Side-chain changes in a nanobody against Wag31

The target is the cell wall synthesis protein Wag31 from Mycolicibacterium sp. GF69.

Target sequence: MADLERQLAEPRDAHDPGAGRHRLTAEEVHNVAFSKPPLFKRGYDEDEVDAFLERVETTLRDPSAAGGLKPADLDGLTFSKPPIGKRGYNEDEVDSFLRLIEIELTQRS

Starting nanobody, numbered sequentially rather than by an antibody scheme: QVQLQESGGGLVQAGGSLRLSCAASGYTISNIRIGWYRQAPGKEREFVAAIFGGGVTIYADSVKGRFTISRDNAKNTVYLQMNSLKPEDTAVYYCAATIRRRSSTDYWGQGTQVTVSS

Predicted complex (target, then binder):
Amino acid sequence: MADLERQLAEPRDAHDPGAGRHRLTAEEVHNVAFSKPPLFKRGYDEDEVDAFLERVETTLRDPSAAGGLKPADLDGLTFSKPPIGKRGYNEDEVDSFLRLIEIELTQRS
Amino acid sequence: QVQLQESGGGLVQAGGSLRLSCAASGYTISNIRIGWYRQAPGKEREFVAAIFGGGVTIYADSVKGRFTISRDNAKNTVYLQMNSLKPEDTAVYYCAATIRRRSSTDYWGQGTQVTVSS
Repeated sequence: MADLERQLAEPRDAHDPGAGRHRLTAEEVHNVAFSKPPLFKRGYDEDEVDAFLERVETTLRDPSAAGGLKPADLDGLTFSKPPIGKRGYNEDEVDSFLRLIEIELTQRS
Repeated sequence: QVQLQESGGGLVQAGGSLRLSCAASGYTISNIRIGWYRQAPGKEREFVAAIFGGGVTIYADSVKGRFTISRDNAKNTVYLQMNSLKPEDTAVYYCAATIRRRSSTDYWGQGTQVTVSS
């Protein structure tokens, strides 16, 4: 645990700083946060998004796991609207982060 | 409580650049999410860019390649570098903080006007 926490606190791979390129880590997925959707709009259901992100995190922590997520698993991925009384997560921000996830899964495959 | 103050807006010619600042007080921003949003007259507020704890960045498609978000932890400040500005970038720009994923609210600044003339 201490070694993992120290590694996650270190700068990301500085050896390949190519324009816009970033290797997404399990810790970054664990800690990601999204703003609330715009006023009068309902975003994505928090429970569904969090469950998916947990699968992503697990996949990134164990890259040799046979049952991990693959890029194709993002095809057709949808999230419900939140329950009444909940606003959920900002859809545009979640969608943008899903694109980062897809890129990362593709690079690993 | 997080208090945010934007600055750096103004009038600029198309093709020009501006750098916006989002200075935070009352909370250390090094490990929380800060995003930039904009609202043009008659339109809904839209996402522009965000930087997460750990330094991951995301961008709206309309600004990718032209805008860069960054954070200076020593100054407790997030920046939005806006290059190759277009008239359609004209808006009030806001920054907002989200402390954690399931936060009940976000913290918003008051906004700074950016006007891009042709």

All structures and binding effects here were computed, and none was measured.

The G55S/T57S/R101K/R102K variant was predicted to bind far worse than the starting design, and it had no reliable pose. In CDR3, R101 had hydrogen-bonded to the backbone of target V29 and V32, packed against V32, A33, L53 and Y89, and formed a salt bridge with D50. R102 had paired with the target's acidic E46, D47 and D50. Lysine keeps the charge but lacks arginine's flat, branched hydrogen-bonding head, so charge alone may not suffice here. The CDR2 changes, at positions with little or no contact, could also have contributed.

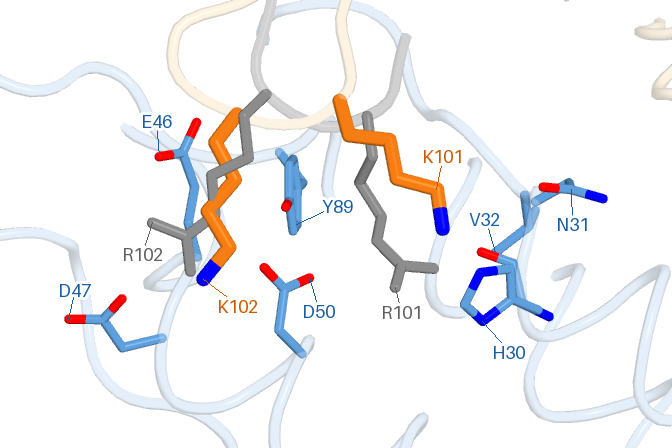
R101K and R102K laid onto the earlier pose near target V32, E46, D47 and D50, with old side chains gray, new ones orange and target residues blue. Throughout, dashed lines are the polar contacts of just the one model drawn; the text follows the consensus of the predictions, so the two can differ.

S104N, in CDR3, was predicted to be indistinguishable from the working design, still the starting sequence. Serine and asparagine both only grazed target K36, so there was probably little to gain or lose. S104 stayed.

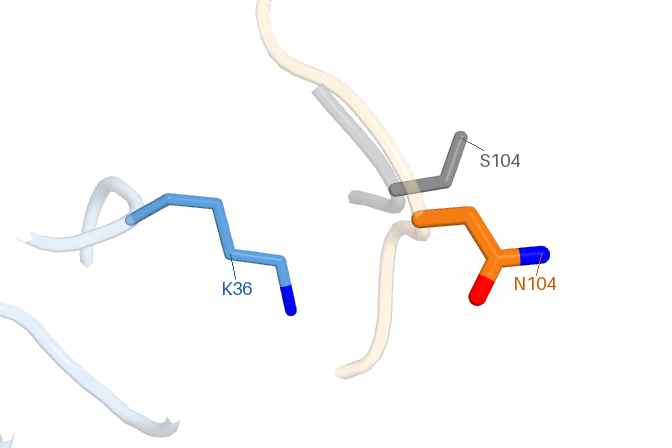
S104N beside target K36.

Checked in silico, V56Y/R101Y/R102E/S103D looked like a large downgrade, with no dependable pose. V56 in CDR2 had rested against target H22, L24 and E28, and S103 had made a backbone hydrogen bond to target K36. The likeliest trouble was electrostatic: both arginines facing the acidic patch were gone, and the new carboxylates would be expected to repel it.

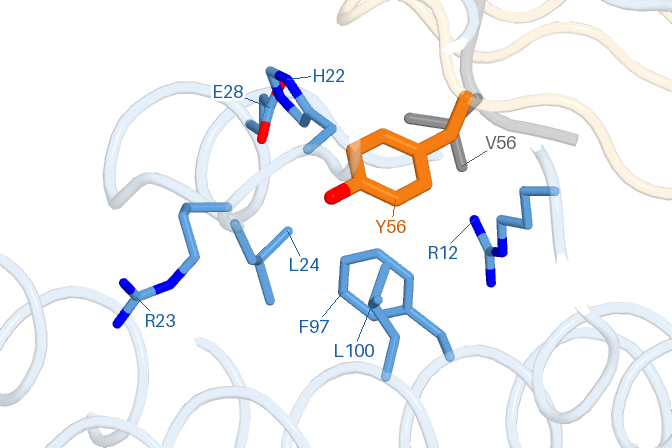
V56Y among target H22, R23, L24 and E28.

The V56L/R101M/R102Y/T105M variant was also a far worse predicted binder than the working design, and could not be placed with confidence. V56L was conservative, and T105 had only brushed target K36. Methionine and tyrosine offer packing surface but cannot form the arginines' salt bridges, which suggests that bulk was no substitute for charge.

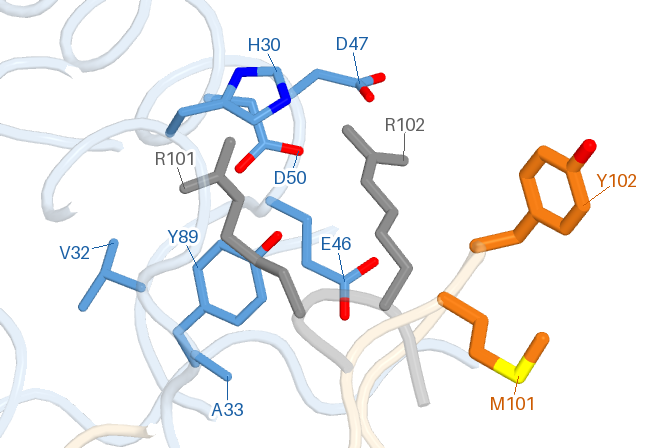
R101M and R102Y overlaid on the earlier pose near target V32, E46, D50 and Y89.

F52Y/R101G was probably much looser than the working design, with no settled pose. In CDR2, F52 had packed against target V32 and F97, and tyrosine added a hydroxyl at that greasy spot. Glycine removed the whole R101 side chain, plausibly the greater loss, and the surviving R102 did not rescue the prediction.

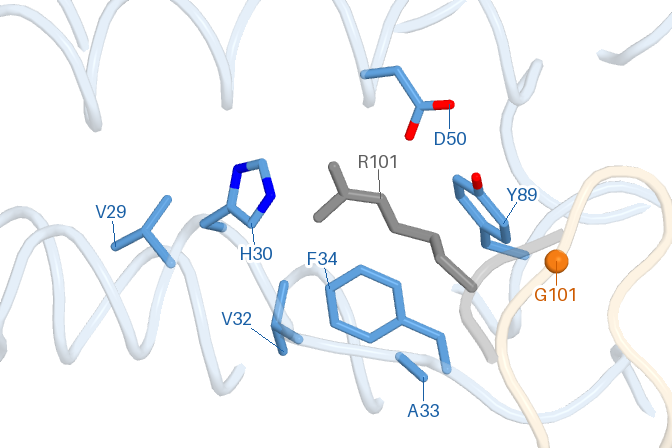
R101G overlaid on the earlier pose near target V29, V32, D50 and Y89.

In silico, R100Y/D106S came out as a large downgrade and gave no trustworthy pose, even with R101 and R102 intact. Of these CDR3 residues, R100 had only skimmed target A33, whereas D106 had packed against target S35 and hydrogen-bonded to the K36 backbone. Serine may have been too short to keep that bond, or losing R100 may have altered the loop's shape or its attraction to an acidic surface.

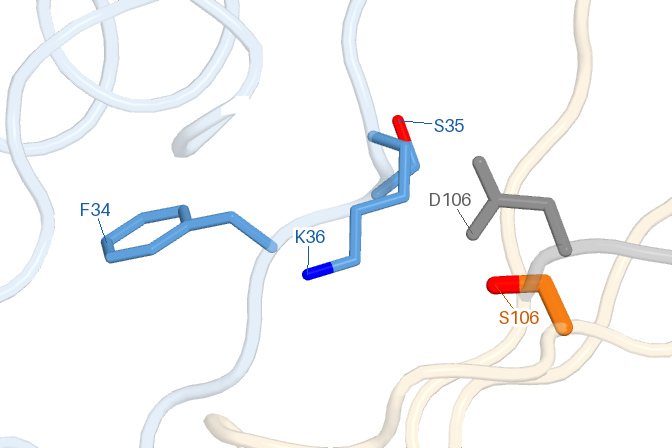
D106S beside target F34, S35 and K36.

The G54K/R100G/R101I/D106Q variant was predicted to bind far worse than the working design, and no convincing pose emerged. Binder G54 and R100 had made only glancing contact, with target E28 and A33 respectively. Isoleucine could not supply R101's hydrogen bonds or salt bridge, and glutamine altered the length and charge of the residue facing target K36. Either could have mattered, as could a floppier CDR3.

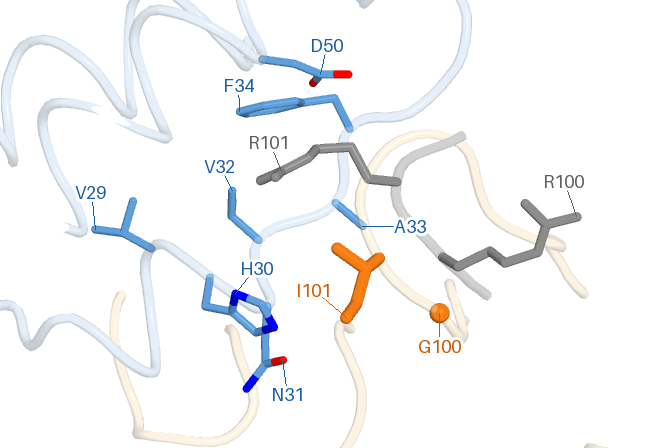
R101I and R100G near target V32, A33, F34 and D50.

R33L/D106V was probably far looser than the working design, and its pose was uncertain. The binder's R33, in CDR1, had packed against the target's A33, hydrogen-bonded to its backbone and formed a salt bridge with target E93. Both replacements were nonpolar, and valine could not accept D106's hydrogen bond. Losing that aspartate was a recurring suspect, but this pair could not show whether R33 was needed.

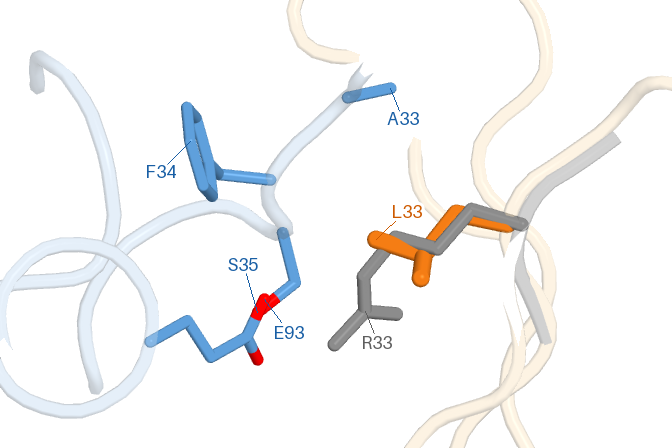
R33L overlaid on the earlier pose near target A33, F34, S35 and E93.

Checked computationally, I58V/R101L/R102Y/D106Q was another large downgrade without a credible pose. In CDR2, I58 had lain along a target helix, touching E93, S96, F97 and L100, and valine would cover slightly less of it. That trim probably mattered less than replacing the charged CDR3 residues that had gripped the acidic patch and the K36 backbone.

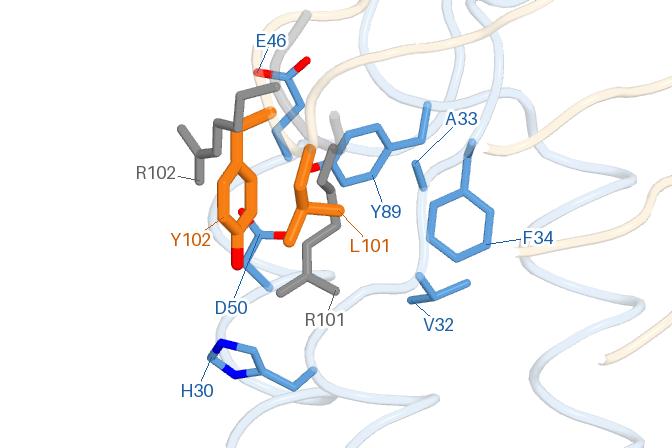
R101L and R102Y overlaid on the earlier pose near target V32, E46, D50 and Y89.

The S103G variant was about as good a predicted binder as the working design. The backbone hydrogen bond from S103 to target K36 was no longer steady, while binder R101 gained packing against target F34. These may have offset each other, and the serine side chain appeared dispensable. The change was not kept.

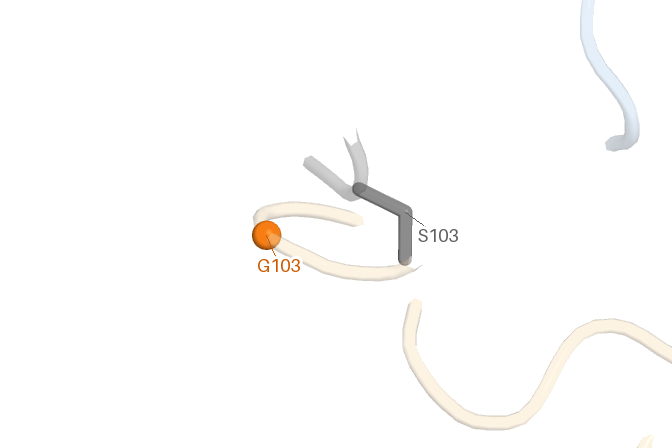
S103G, with no target residue close enough to be drawn.

V56R/T57N was predicted to be much tighter and became the working design. Valine had simply packed against target H22, L24 and E28. Arginine formed a salt bridge with E28 and a hydrogen bond to the R23 backbone, while packing against L24 and L100. Its long stem and charged tip seem well matched to a site with leucines beside an acid. Position 57 only grazed target L100 before and after, so the contacts pointed to R56, although neither change was tried alone.

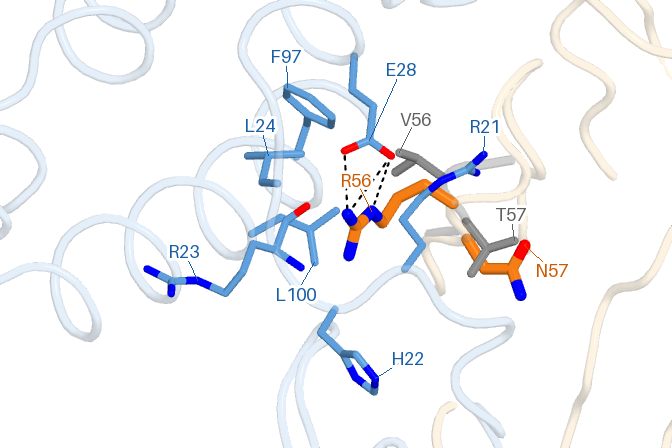
V56R and T57N near target R23, L24, E28 and L100.

In silico, T98M looked like a large downgrade from the new working design. Threonine, in CDR3, had packed against target A33, and methionine lay against S35 instead. Binder D106 lost its packing on S35, and R102 lost its salt bridge with target E46. New contacts appeared between R101 and target F34, R102 and the E46 backbone, and D106 and K36 as a salt bridge, but apparently did not compensate. The longer side chain may have crowded its neighbors.

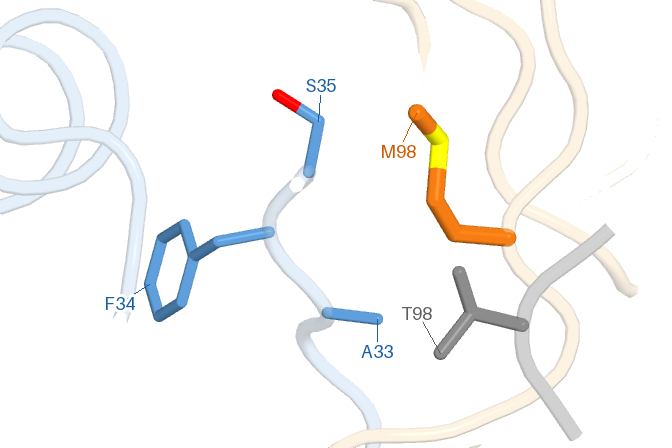
T98M beside target A33, F34 and S35.

The Y59S variant was a better predicted binder and was carried forward with V56R/T57N. This CDR2 tyrosine had only brushed target S96, and serine made similarly faint contact with S96 and R99. Those contacts do not explain the gain.

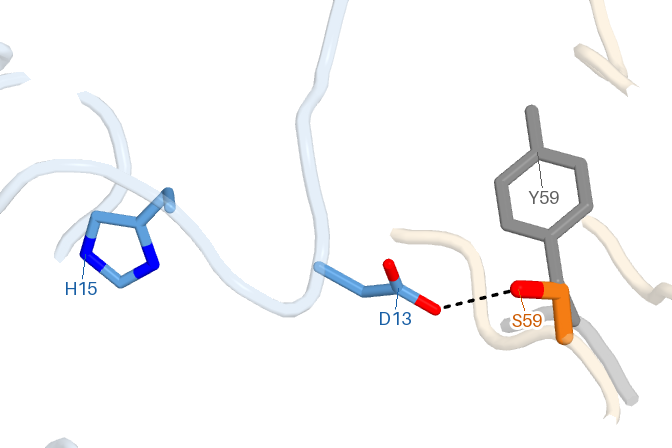
Y59S with target D13 and H15.

F52L/S59H/R101N/D106H was probably far looser than the working design, and could not be posed reliably. Leucine kept position 52 hydrophobic, and S59 had made little contact. Asparagine, however, is neutral and much shorter than R101, which had spanned the target's V29 and H30 backbone and D50. Histidine also displaced D106, so the CDR3 changes were the stronger suspects.

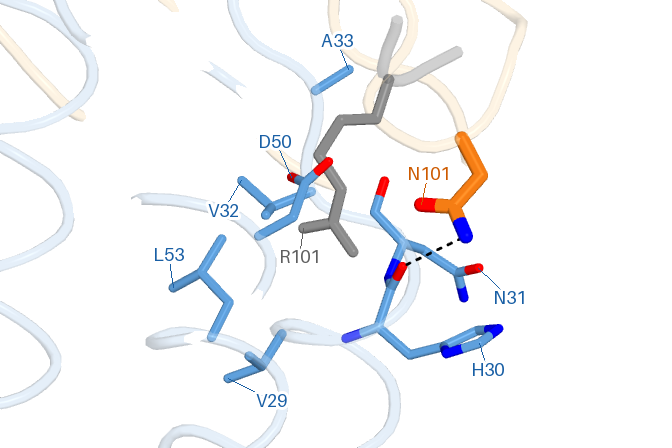
R101N near target V29, H30, V32 and D50.

Checked in silico, G55S/R56K/R102L/S103R was a large downgrade with no dependable pose, despite retaining R101. Lysine might still pair with target E28, but would struggle to reproduce R56's hydrogen bonds to the H22 and R23 backbone. Leucine removed R102's charge from the acidic patch, and an arginine one position along, near target K36, evidently did not rescue the combination.

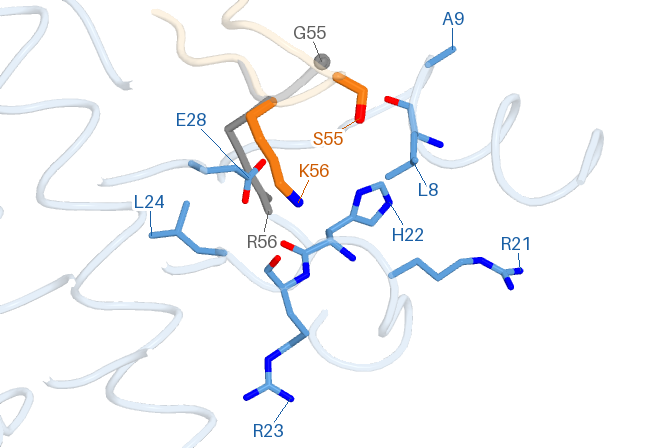
R56K and G55S overlaid on the earlier pose near target H22, R23, L24 and E28.

The R56S/R101K variant was predicted to bind far worse than the working design, again without a clear pose. Serine was too short to span target E28, L24 and L100 as R56 had, and lysine offered fewer hydrogen-bond donors than R101. Separate anchors were probably weakened together, so neither change could take the blame alone.

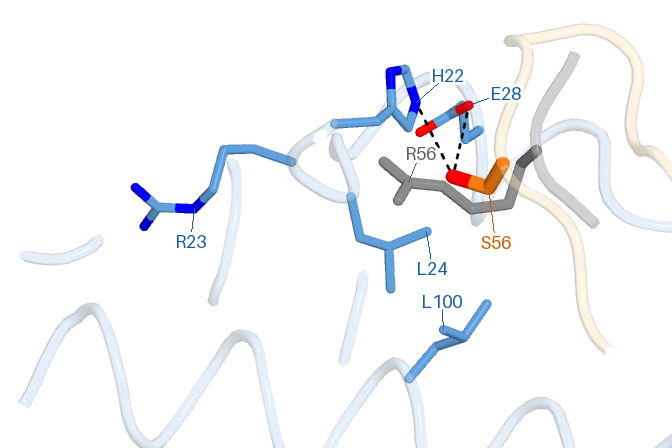
R56S near target H22, R23, L24, E28 and L100.

R33M/F52L/G55A/T98V was predicted to be tighter, and all four changes joined the working design. M33 packed against target E93, giving up the arginine's salt bridge there and its contacts with target A33 and F34. L52 kept the packing on target V32 and F97, and A55, like glycine, made no steady contact. Where threonine had touched target A33, V98 covered A33, F34 and S35, and R101 also gained F34. Valine is threonine's size but nonpolar, so it may have improved packing without methionine's crowding. No single change could be credited, but R33 and F52 were evidently replaceable.

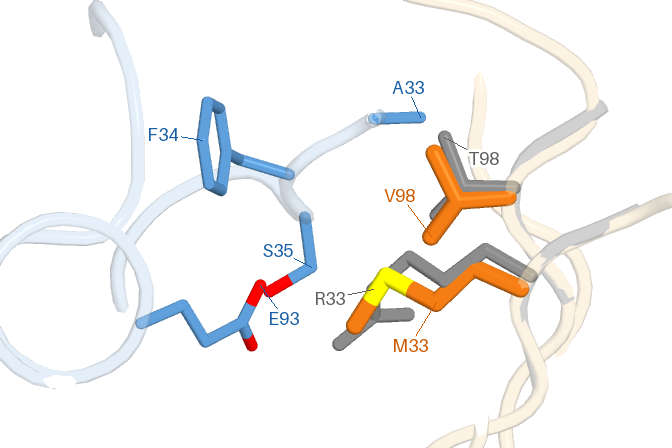
R33M and T98V near target A33, F34, S35 and E93.

In silico, R56Y looked like a large downgrade from that working design. Tyrosine packed broadly against target H22, R23, L24, E28 and L100 and hydrogen-bonded to the H22 and L24 backbone, but the E28 salt bridge was gone. The pose also shifted: binder M33 moved from target E93 to A33, Y37 gained packing on S35, and A55 reached H22. Extra packing apparently could not make up for the lost charge pair and the displacement.

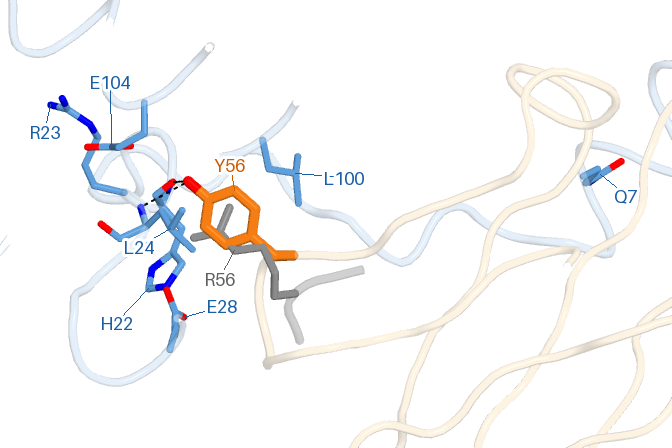
R56Y among target H22, R23, L24, E28 and L100.

The best design overall carried R33M/F52L/G55A/V56R/T57N/Y59S/T98V. It had a confidently modelled interface and was predicted to bind far better than the start.

Final sequence: QVQLQESGGGLVQAGGSLRLSCAASGYTISNIMIGWYRQAPGKEREFVAAILGGARNISADSVKGRFTISRDNAKNTVYLQMNSLKPEDTAVYYCAAVIRRRSSTDYWGQGTQVTVSS

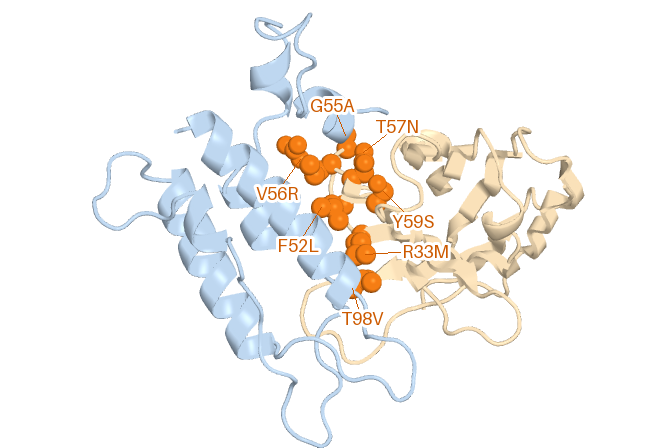
The final complex, with the target pale blue, the binder pale orange and side chains that differ from the start as orange spheres.

Against this target, the predictions favor arginines that combine salt bridges with packing: binder R56 at target E28 and the nearby backbone, R101 between the V29 to F34 stretch and D50, and R102 at E46, D47 and D50. They also favor keeping D106 against the target's K36 backbone. Every design that replaced R101, R102 or D106 lost a reliable pose, though none of these was changed alone.

Between those anchors, the models favor hydrophobic side chains: leucine or phenylalanine at binder position 52 against target V32 and F97, I58 along the helix from E93 to L100, and a compact residue such as valine at 98. Methionine served at 33, while 103 and 104 tolerated the small changes tried. Framework residues also contributed contacts, though they were never varied: Y37 with target S35 and E93, F47 with D92 and E93, E44 with K41, and D61 with R99. The predictions argue against methionine at 98 and tyrosine at 56 and, less directly, against lysine, neutral or acidic replacements for the anchoring arginines.